An antibody Fv against a Vibrio ANR family transcriptional regulator

The starting design was an antibody Fv that sat against the helices of an ANR family transcriptional regulator from Vibrio, using loops from both VH and VL. All structures and binding outcomes here were computed by a model, and none was measured experimentally.

Target, possibly a single domain of the protein: MINQESPRYQSRAESARKQEINGQFELAFVSWSAAAESALCGQNRHWAQARADHCRAKIATQRRAQEMQEVVHV

Starting design: VH: QVQLVQSGAEVKKPGASVKVSCKASGYSINDFLIHWVRQAPGQRLEWMGWILPILDITKYSQKFQGRVTITRDTSASTAYMELSSLRSEDTAVYYCAGNGNPLFYLEPMKYWGQGTLVTVSS VL: DIQMTQSPSTLSASVGDRVTITCRASQSIGFSLAWYQQKPGKAPKLLIYDASSLQSGVPSRFSGSGSGTEFTLTISSLQPDDFATYYCQQGNYNSSTFGQGTKVEIK

Structure prediction before any mutation:
């Protein structure tokens, strides 16, 4: 079997991969979360959720860095 | 039962701004990805943008980029859409819509607010 | 942005007719297509999601098909309650686009 996964998962995961590579972690989080819900394969669902969690952590880091920058520019 | 309840109709002059609210009841707004969609009289539905309130993530339609701001107040379970530099062609019914999926914030737009008429006239 | 084109713009049909509305995307959207019904003065109502999945509470005379760039909404036997405007909508979580609508007039 070459591919048992849903086309919806594949499309969403590809978008998420591109967004993540480009540093667009907010959009990537949304795309990975949607991919996880669409996954038919348990391995793919867990992978997409792990990537979504990674993107969420990156978002938090970016926002903390931005907040420190704003305090310096008072 | 999930309801999205919007603020009342508004009349504005050209150049002003309008801010429409969308309050979720039955679910926390953090359970939604909230879209804003407008419809001018006799015209198609036009997507303006969305917000994911739990993380304050927004995406805007390119047409409205620079004029629209979508925000939220999680303690009030409310999303807001503000459209600035109003023109007569912005006269429309403005809707908020979402899916209410407690696990993920997916399309489609299952739940719709009642709509808010914004009239822009001089 | 992905363009969504519906046809026809207006359709006149009699009760009992089979009605087909088409929606074309400017690039592949996989199965990420929804169909909505809107009656005058009301918010849109979701009929079909994921191209072919019937939303709970929607009559079985409504069906959707297609993938990629070409999609159809079919009403197998038009009823008086089906007089409305129908919209397709593509939406991944990056953006969303509606078709221009198809007004179904019962005559």
């Amino acid at each position: 079997m070459i591919n048992q996964e849903s086309p919806r998962y594949q499309s969403r995961a590809e978008s998420a991969r591109k967004q993540e590579i480009n540093g667009q972690f907010e959009l990537a989080f949304v795309s990975w979360s949607a991919a996880a819900e669409s996954a038919l394969c348990g391995q793919n669902r867990h992978w997409a959720q792990a990537r979504a969690d990674h993107c969420r952590a990156k978002i938090a880091t970016q926002r903390r860095a931005q907040e420190m920058q704003e305090v310096v520019h008072v | 039962q999930v309801q999205l309840v919007q603020s009342g109709a508004e009349v504005k002059k050209p150049g002003a701004s309008v801010k429409v609210s969308c309050k979720a009841s039955g679910y926390s707004i953090n359970d939604f990805l909230i879209h804003w969609v407008r419809q001018a009289p006799g015209q198609r539905l036009e997507w303006m943008g969305w917000i994911l309130p739990i993380l304050d993530i927004t995406k805007y339609s390119q047409k409205f980029q620079g004029r629209v701001t979508i925000t939220r107040d999680t303690s009030a379970s409310t999303a807001y859409m503000e459209l600035s530099s109003l023109r007569s062609e912005d006269t429309a019914v403005y809707y908020c819509a979402g899916n209410g999926n407690p696990l993920f914030y997916l399309e489609p737009m299952k739940y719709w607010g009642q709509g808010t008429l914004v009239t822009v006239s001089s | 942005d992905i363009q969504m084109t519906q046809s026809p713009s207006t359709l006149s049909a009699s009760v009992g007719d089979r009605v087909t509305i088409t929606c074309r995307a400017s690039q592949s959207i996989g199965f990420s297509l929804a169909w909505y019904q809107q009656k005058p003065g009301k918010a849109p109502k979701l009929l079909i999601y994921d191209a072919s999945s019937l939303q709970s509470g929607v009559p079985s005379r409504f069906s959707g098909s297609g993938s990629g760039t070409e999609f159809t909404l079919t009403i197998s036997s038009l009823q008086p309650d089906d007089f409305a405007t129908y919209y397709c909508q593509q939406g991944n979580y990056n953006s969303s686009t509606f078709g221009q609508g198809t007004k179904v007039e019962i005559k």

Numbering is sequential along each chain. In the second VH loop, Trp50 lay against target Leu27 and Val30, Leu52 and Leu55 shared target Phe29, and Ile57 rested on target Glu26. VH Leu55 also met target Arg56, and both it and VH Asp56 made backbone hydrogen bonds to target Arg63. In the third VH loop, Asn101 hydrogen-bonded to target Glu37, while Phe104 and Leu106 covered target Ser33 and Ala34.

On the VL side, Phe31 leaned on target Pro7 and Asp50 formed a salt bridge with target Arg8. VL Tyr93 spanned target Arg12, Val30 and Ala34, and VL Asn94 hydrogen-bonded to target Gln19. Each variant was built on the best design so far, the working design.

Against the starting design, VH L52V with VH L55Y likely lost on binding. Both leucines had rested on target Phe29, and shortening one while enlarging the other may have spoiled that fit. The variant could not be placed reliably, so its contacts were unknown.

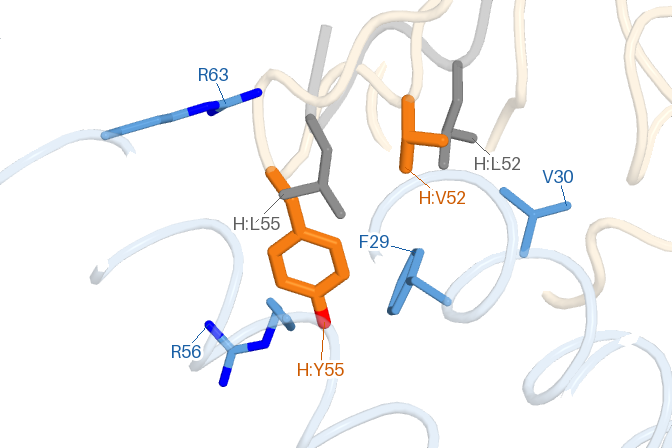
VH L52V and L55Y near target Phe29, Arg56 and Arg63, with old side chains gray, new ones orange and target residues blue. The close-ups each come from a single predicted structure, whose polar contacts are dashed; the text goes by what most predictions agree on, which may be fewer bonds.

The predicted binding of the VH N101F and VL N94L variant outperformed the starting design. Both asparagine hydrogen bonds disappeared: VH Phe101 found no consistent partner, and VL Leu94 only grazed target Gln19, Leu27 and Ser31. However, VH Tyr105 settled onto target Val30, Ser33 and Ala34, suggesting an indirect gain through loop packing. This became the working design.

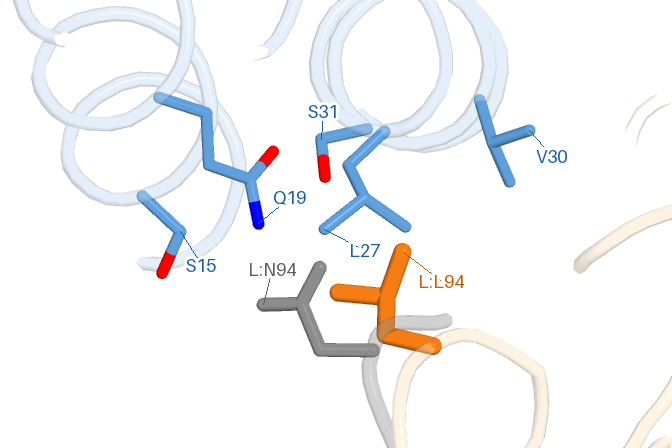
VL N94L beside target Gln19, Leu27 and Ser31.

In this binder, VH L55I with VH Y105P was predicted to reduce binding sharply, leaving no dependable pose. VH Leu55 had touched target Phe29 and Arg56, while VH Tyr105 had lain along the helix with a backbone hydrogen bond to target Glu37. Proline restricts the backbone and lacks an amide hydrogen, so it may have distorted the loop, though the isoleucine could also have contributed.

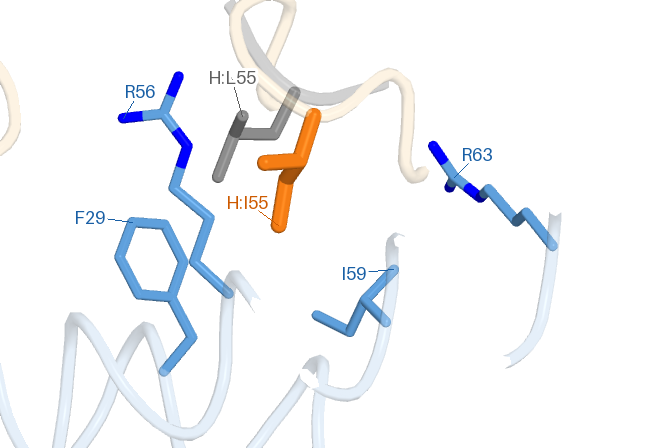
VH L55I among target Phe29, Arg56, Ile59 and Arg63.

Against the working design, VL N92L with VL Y93W likely tied on binding, and neither was kept. VL position 92 made no lasting contact with either side chain. The tryptophan retained the tyrosine's contact with target Ala34 but not Val30, while VH Leu106 picked up target Arg12, perhaps an even trade.

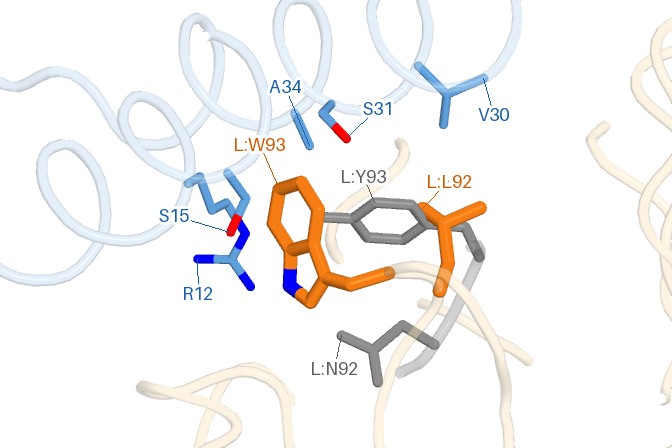
VL N92L and Y93W with target Arg12, Val30 and Ala34.

The VH L33W and VH I57S variant fell far below the working design in predicted binding, and its placement was uncertain. Serine removed most of the side chain that had rested on target Glu26. VH Leu33 had no regular target contact, but a bulky tryptophan there might have crowded the neighbouring loops.

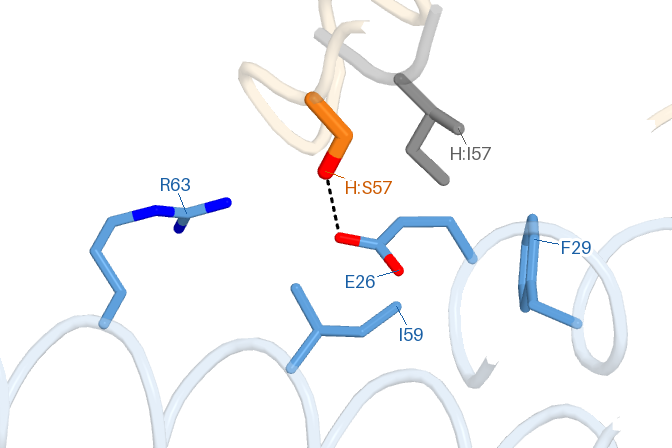
VH I57S near target Glu26, Phe29 and Arg63.

Introducing VH W50Y and VH L103V greatly reduced modelled binding. VH Trp50 had covered target Leu27 and Val30, whereas VH Leu103 had only brushed target Glu37. Losing the broad indole over that hydrophobic patch seemed the likelier cause, but there was no trustworthy pose to check.

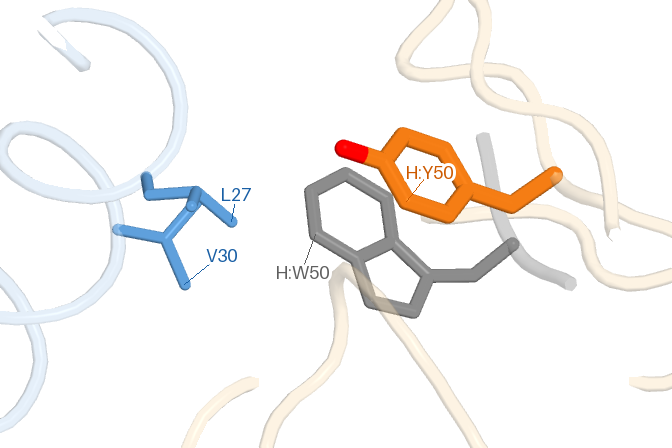
VH W50Y opposite target Leu27 and Val30.

Compared with the working design, VL F31G with VL S32Q likely lost heavily on binding. Glycine deleted the ring that had lain on target Pro7 and Arg8, and glutamine lengthened a side chain that had just reached target Arg12. No clear pose emerged; lost packing and a more flexible loop were plausible reasons.

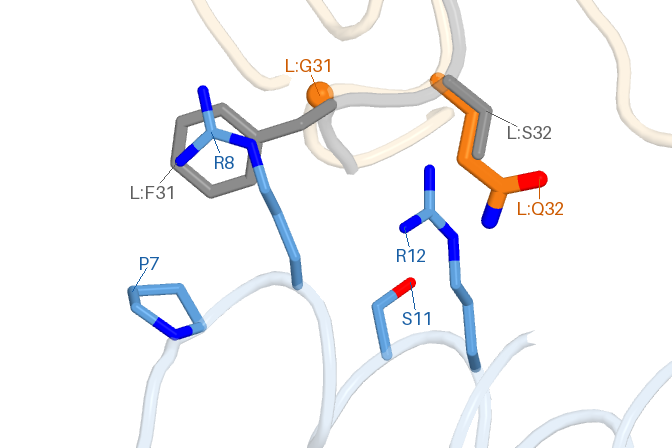
VL F31G and S32Q with target Pro7, Arg8 and Arg12.

The computed binding of the VH L103I and VL D50Q variant badly underperformed the working design, with no settled pose. VH Leu103 had been marginal at target Glu37, but VL Asp50 had formed salt bridges with target Arg8 and Arg12. Glutamine can hydrogen-bond but carries no charge, which may explain much of the loss.

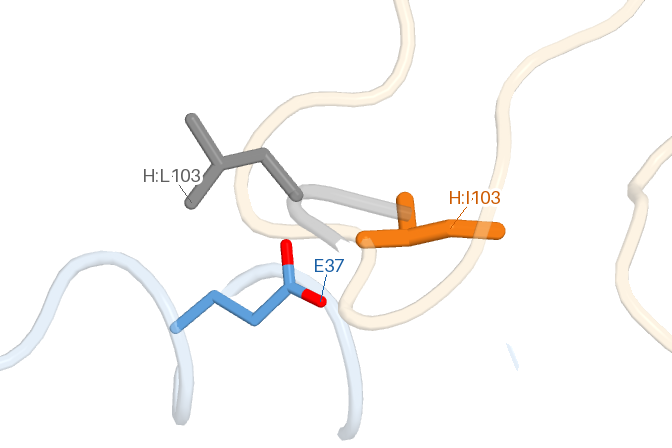
VH L103I beside target Glu37.

Together, VH L33T and VL L94I were predicted to weaken binding severely, and the Fv could not be positioned with confidence. The old contacts did not explain this: VH Leu33 had no stable partner on the target, and VL Leu94 had only skimmed target Gln19, Leu27 and Ser31.

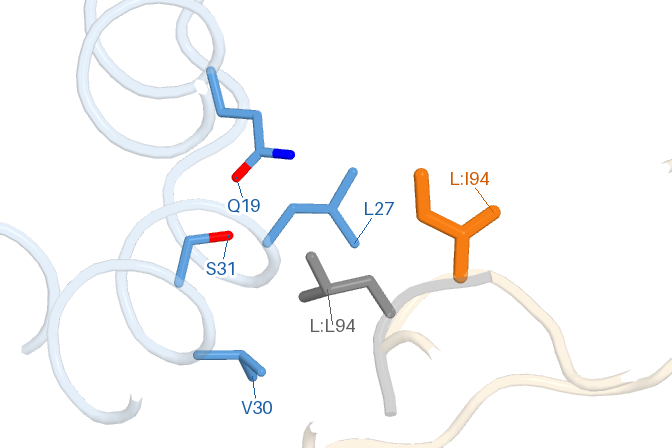
VL L94I near target Gln19, Leu27 and Ser31.

Against the working design, VH P102A with VL F31L likely lost by a wide margin, and no reliable complex resulted. The proline had scarcely reached target Glu37 but may have held its loop in shape. Leucine kept VL position 31 hydrophobic, yet lacked the flat ring that had met target Pro7 and Arg8. Either mutation could have been responsible.

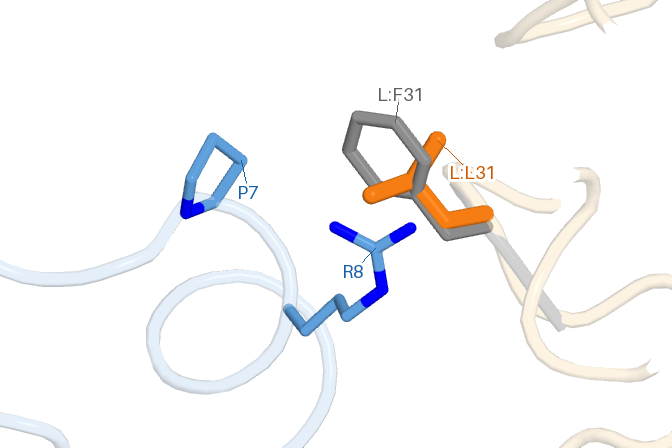
VL F31L with target Pro7 and Arg8.

The VL G30I and VL D50S variant underperformed the working design in predicted binding. VL position 30 had no steady partner before or after. The salt bridges from VL Asp50 to target Arg8 and Arg12 vanished, and the Fv adopted a different pose, with the serine glancing off target Glu67. This suggested that the acid helped to orient the binder.

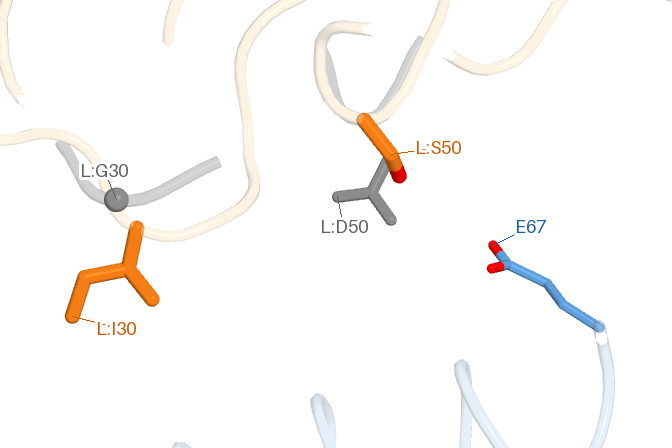
VL G30I and D50S with target Glu67.

In this binder, VH L103E with VL S32D boosted predicted binding, and both mutations entered the working design. Where the serine had hardly touched target Arg12, VL Asp32 formed salt bridges with both Arg8 and Arg12. VH Glu103 gave up the leucine's faint contact with target Glu37. VH Tyr105 switched its backbone hydrogen bond from target Glu37 to Arg12, and VL Phe31 eased off target Arg8. A second carboxylate beside the arginines was the natural explanation, although neither mutation was tested alone.

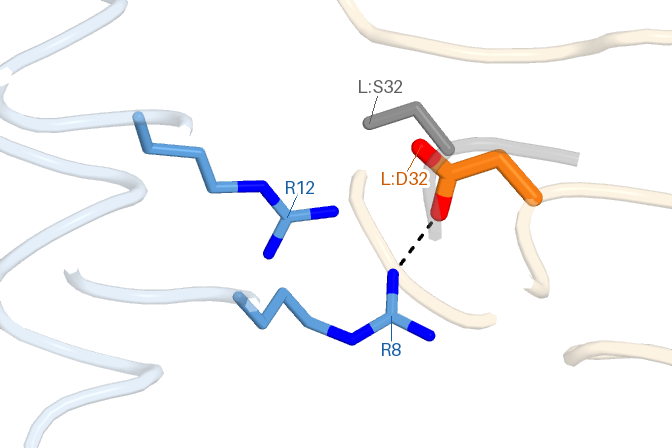
VL S32D beside target Arg8 and Arg12.

Against this new working design, VH Y105P with VL D32S likely lost a great deal of binding, and gave no credible pose. It removed the new salt bridges along with the tyrosine lying on target Ala34 and Glu37. Earlier designs had docked with VL Ser32, whereas both variants with VH Pro105 fared very poorly, so the proline probably did harm of its own.

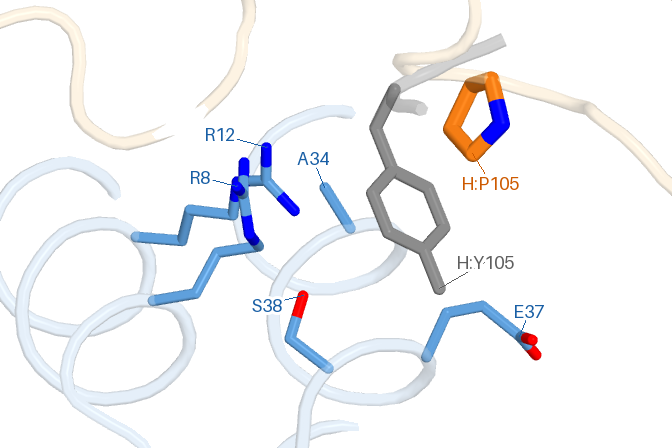
VH Y105P with target Arg12, Ala34 and Glu37.

The modelled binding of the VH L52E and VH D56I variant fell short of the working design. VH Glu52 contacted target Val30 in place of Phe29, and VH Ile56 kept only a light touch on target Arg63, without the backbone hydrogen bond. VL Asp32 also lost its salt bridge to target Arg8. New backbone hydrogen bonds from VH Tyr105 and Leu106 to target Glu37 apparently did not compensate, perhaps because a charge now sat on a hydrophobic patch.

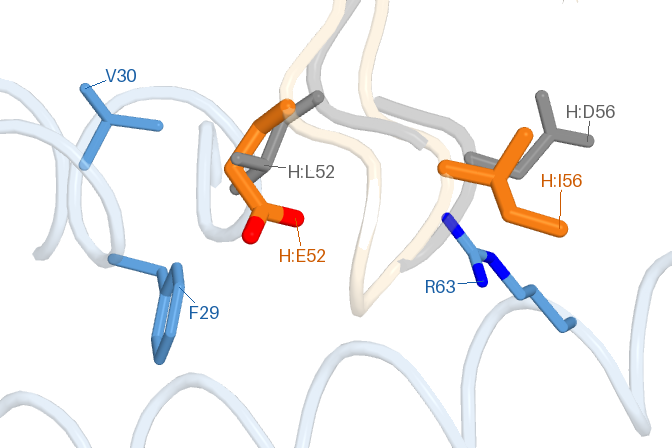
VH L52E and D56I near target Phe29, Val30 and Arg63.

Combining VH F101M with VL L94P reduced predicted binding. Neither residue at VH position 101 held a steady contact, while the proline sat more closely on target Leu27 than the leucine had. VL Tyr93 also engaged target Leu27, but VH Ile57 left target Val30, and VH Tyr105 lost target Arg12 and Glu37. The VL gains may have come at the expense of VH.

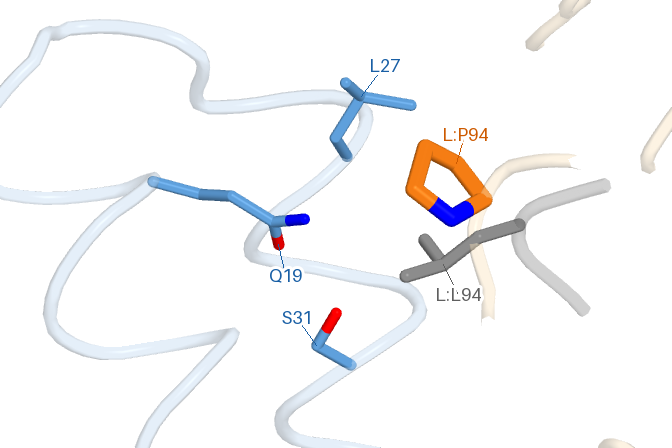
VL L94P beside target Gln19, Leu27 and Ser31.

Set against the working design, VH K59I with VL Y93L likely tied on binding and was not carried forward. VH Ile59 rested on target Leu27, which the lysine had only grazed. VL Leu93 covered target Leu27 and Val30, giving up the tyrosine's reach to Arg12, Ser31 and Ala34. Extra hydrophobic packing around target Leu27, joined by VL Leu94, seemed to balance these and other losses.

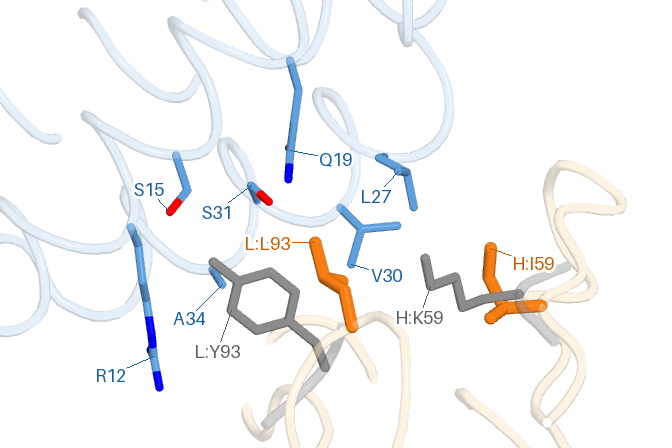
VH K59I and VL Y93L with target Arg12, Leu27, Val30 and Ala34.

The VH W50I and VL F31W variant underperformed the working design in computed binding. VL Trp31 spread over target Pro7, Arg8 and Ser11, where the phenylalanine had just brushed Arg8, but VH Ile50 lost the hold on target Leu27 and Val30. The pose shifted, giving VH Lys59 a salt bridge to target Glu26 and taking VH Leu52 off target Phe29. The new contacts apparently could not replace the hydrophobic ones.

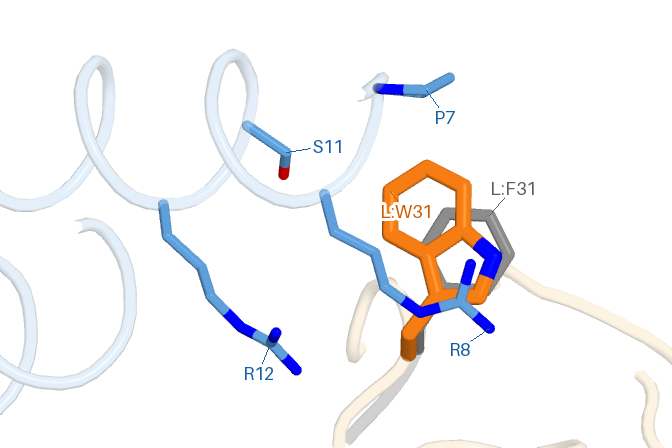
VL F31W with target Pro7, Arg8, Ser11 and Arg12.

In this binder, VH T58I with VH Y105L was predicted to boost binding, and both were kept. VH position 58 made no consistent contact either way. VH Leu105 retained target Ala34 but dropped the tyrosine's contacts with target Arg12 and Glu37, while VH Leu106 took up Glu37 and VL Asp50 packed against target Arg8. The smaller side chain may have let the loops settle, though the contacts did not clearly explain the gain.

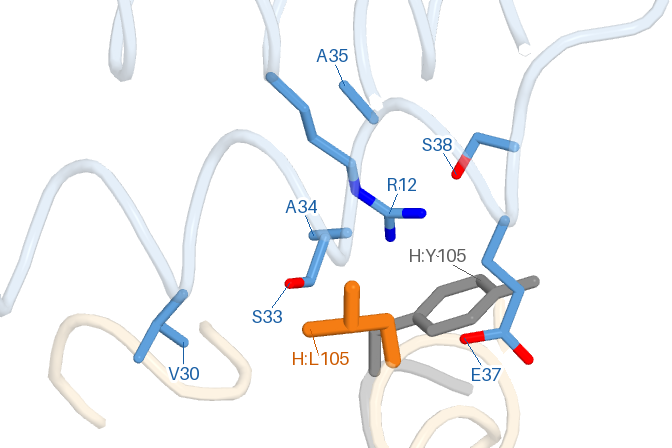
VH Y105L near target Arg12, Ala34 and Glu37.

That variant was the best overall, carrying VH T58I, N101F, L103E and Y105L with VL S32D and N94L. Its predicted binding was far better than that of the starting design, with moderate confidence in the modelled interface. VH Phe101 now lay on target Phe29 and Ser33, while VL Asp32 paired with target Arg12 and VL Asp50 with target Arg8.

Final design: VH: QVQLVQSGAEVKKPGASVKVSCKASGYSINDFLIHWVRQAPGQRLEWMGWILPILDIIKYSQKFQGRVTITRDTSASTAYMELSSLRSEDTAVYYCAGNGFPEFLLEPMKYWGQGTLVTVSS VL: DIQMTQSPSTLSASVGDRVTITCRASQSIGFDLAWYQQKPGKAPKLLIYDASSLQSGVPSRFSGSGSGTEFTLTISSLQPDDFATYYCQQGNYLSSTFGQGTKVEIK

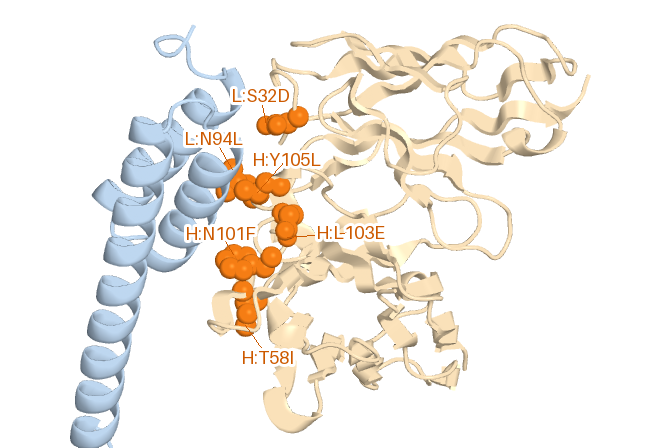
The whole final complex, with the target pale blue, the binder pale orange and side chains that differ from the start as orange spheres.

The predictions favored a binder that covered the target's hydrophobic helical face and offered acids to its Arg8 and Arg12. The cover came from a broad aromatic at VH 50 over target Leu27 and Val30, leucines at VH 52 and 55 with phenylalanine at VH 101 around target Phe29, and leucine at VH 105 on target Ala34. The acids were aspartates at VL 32 and 50, beside an aromatic ring at VL 31. VH Ile57 on target Glu26 and the backbone hydrogen bonds to target Arg63 completed the interface. VL 93 accepted tyrosine, tryptophan or leucine, suggesting that it mainly needed nonpolar bulk.

The predictions disfavored variants that neutralized VL Asp50, shrank VH Trp50 or VL Phe31, disturbed the leucines around target Phe29, or put proline at VH 105. Variants altering VH Leu33 or Pro102 also fared poorly, although those residues made little direct contact. Because the mutations came in pairs, these preferences were better supported as a pattern than at any single position.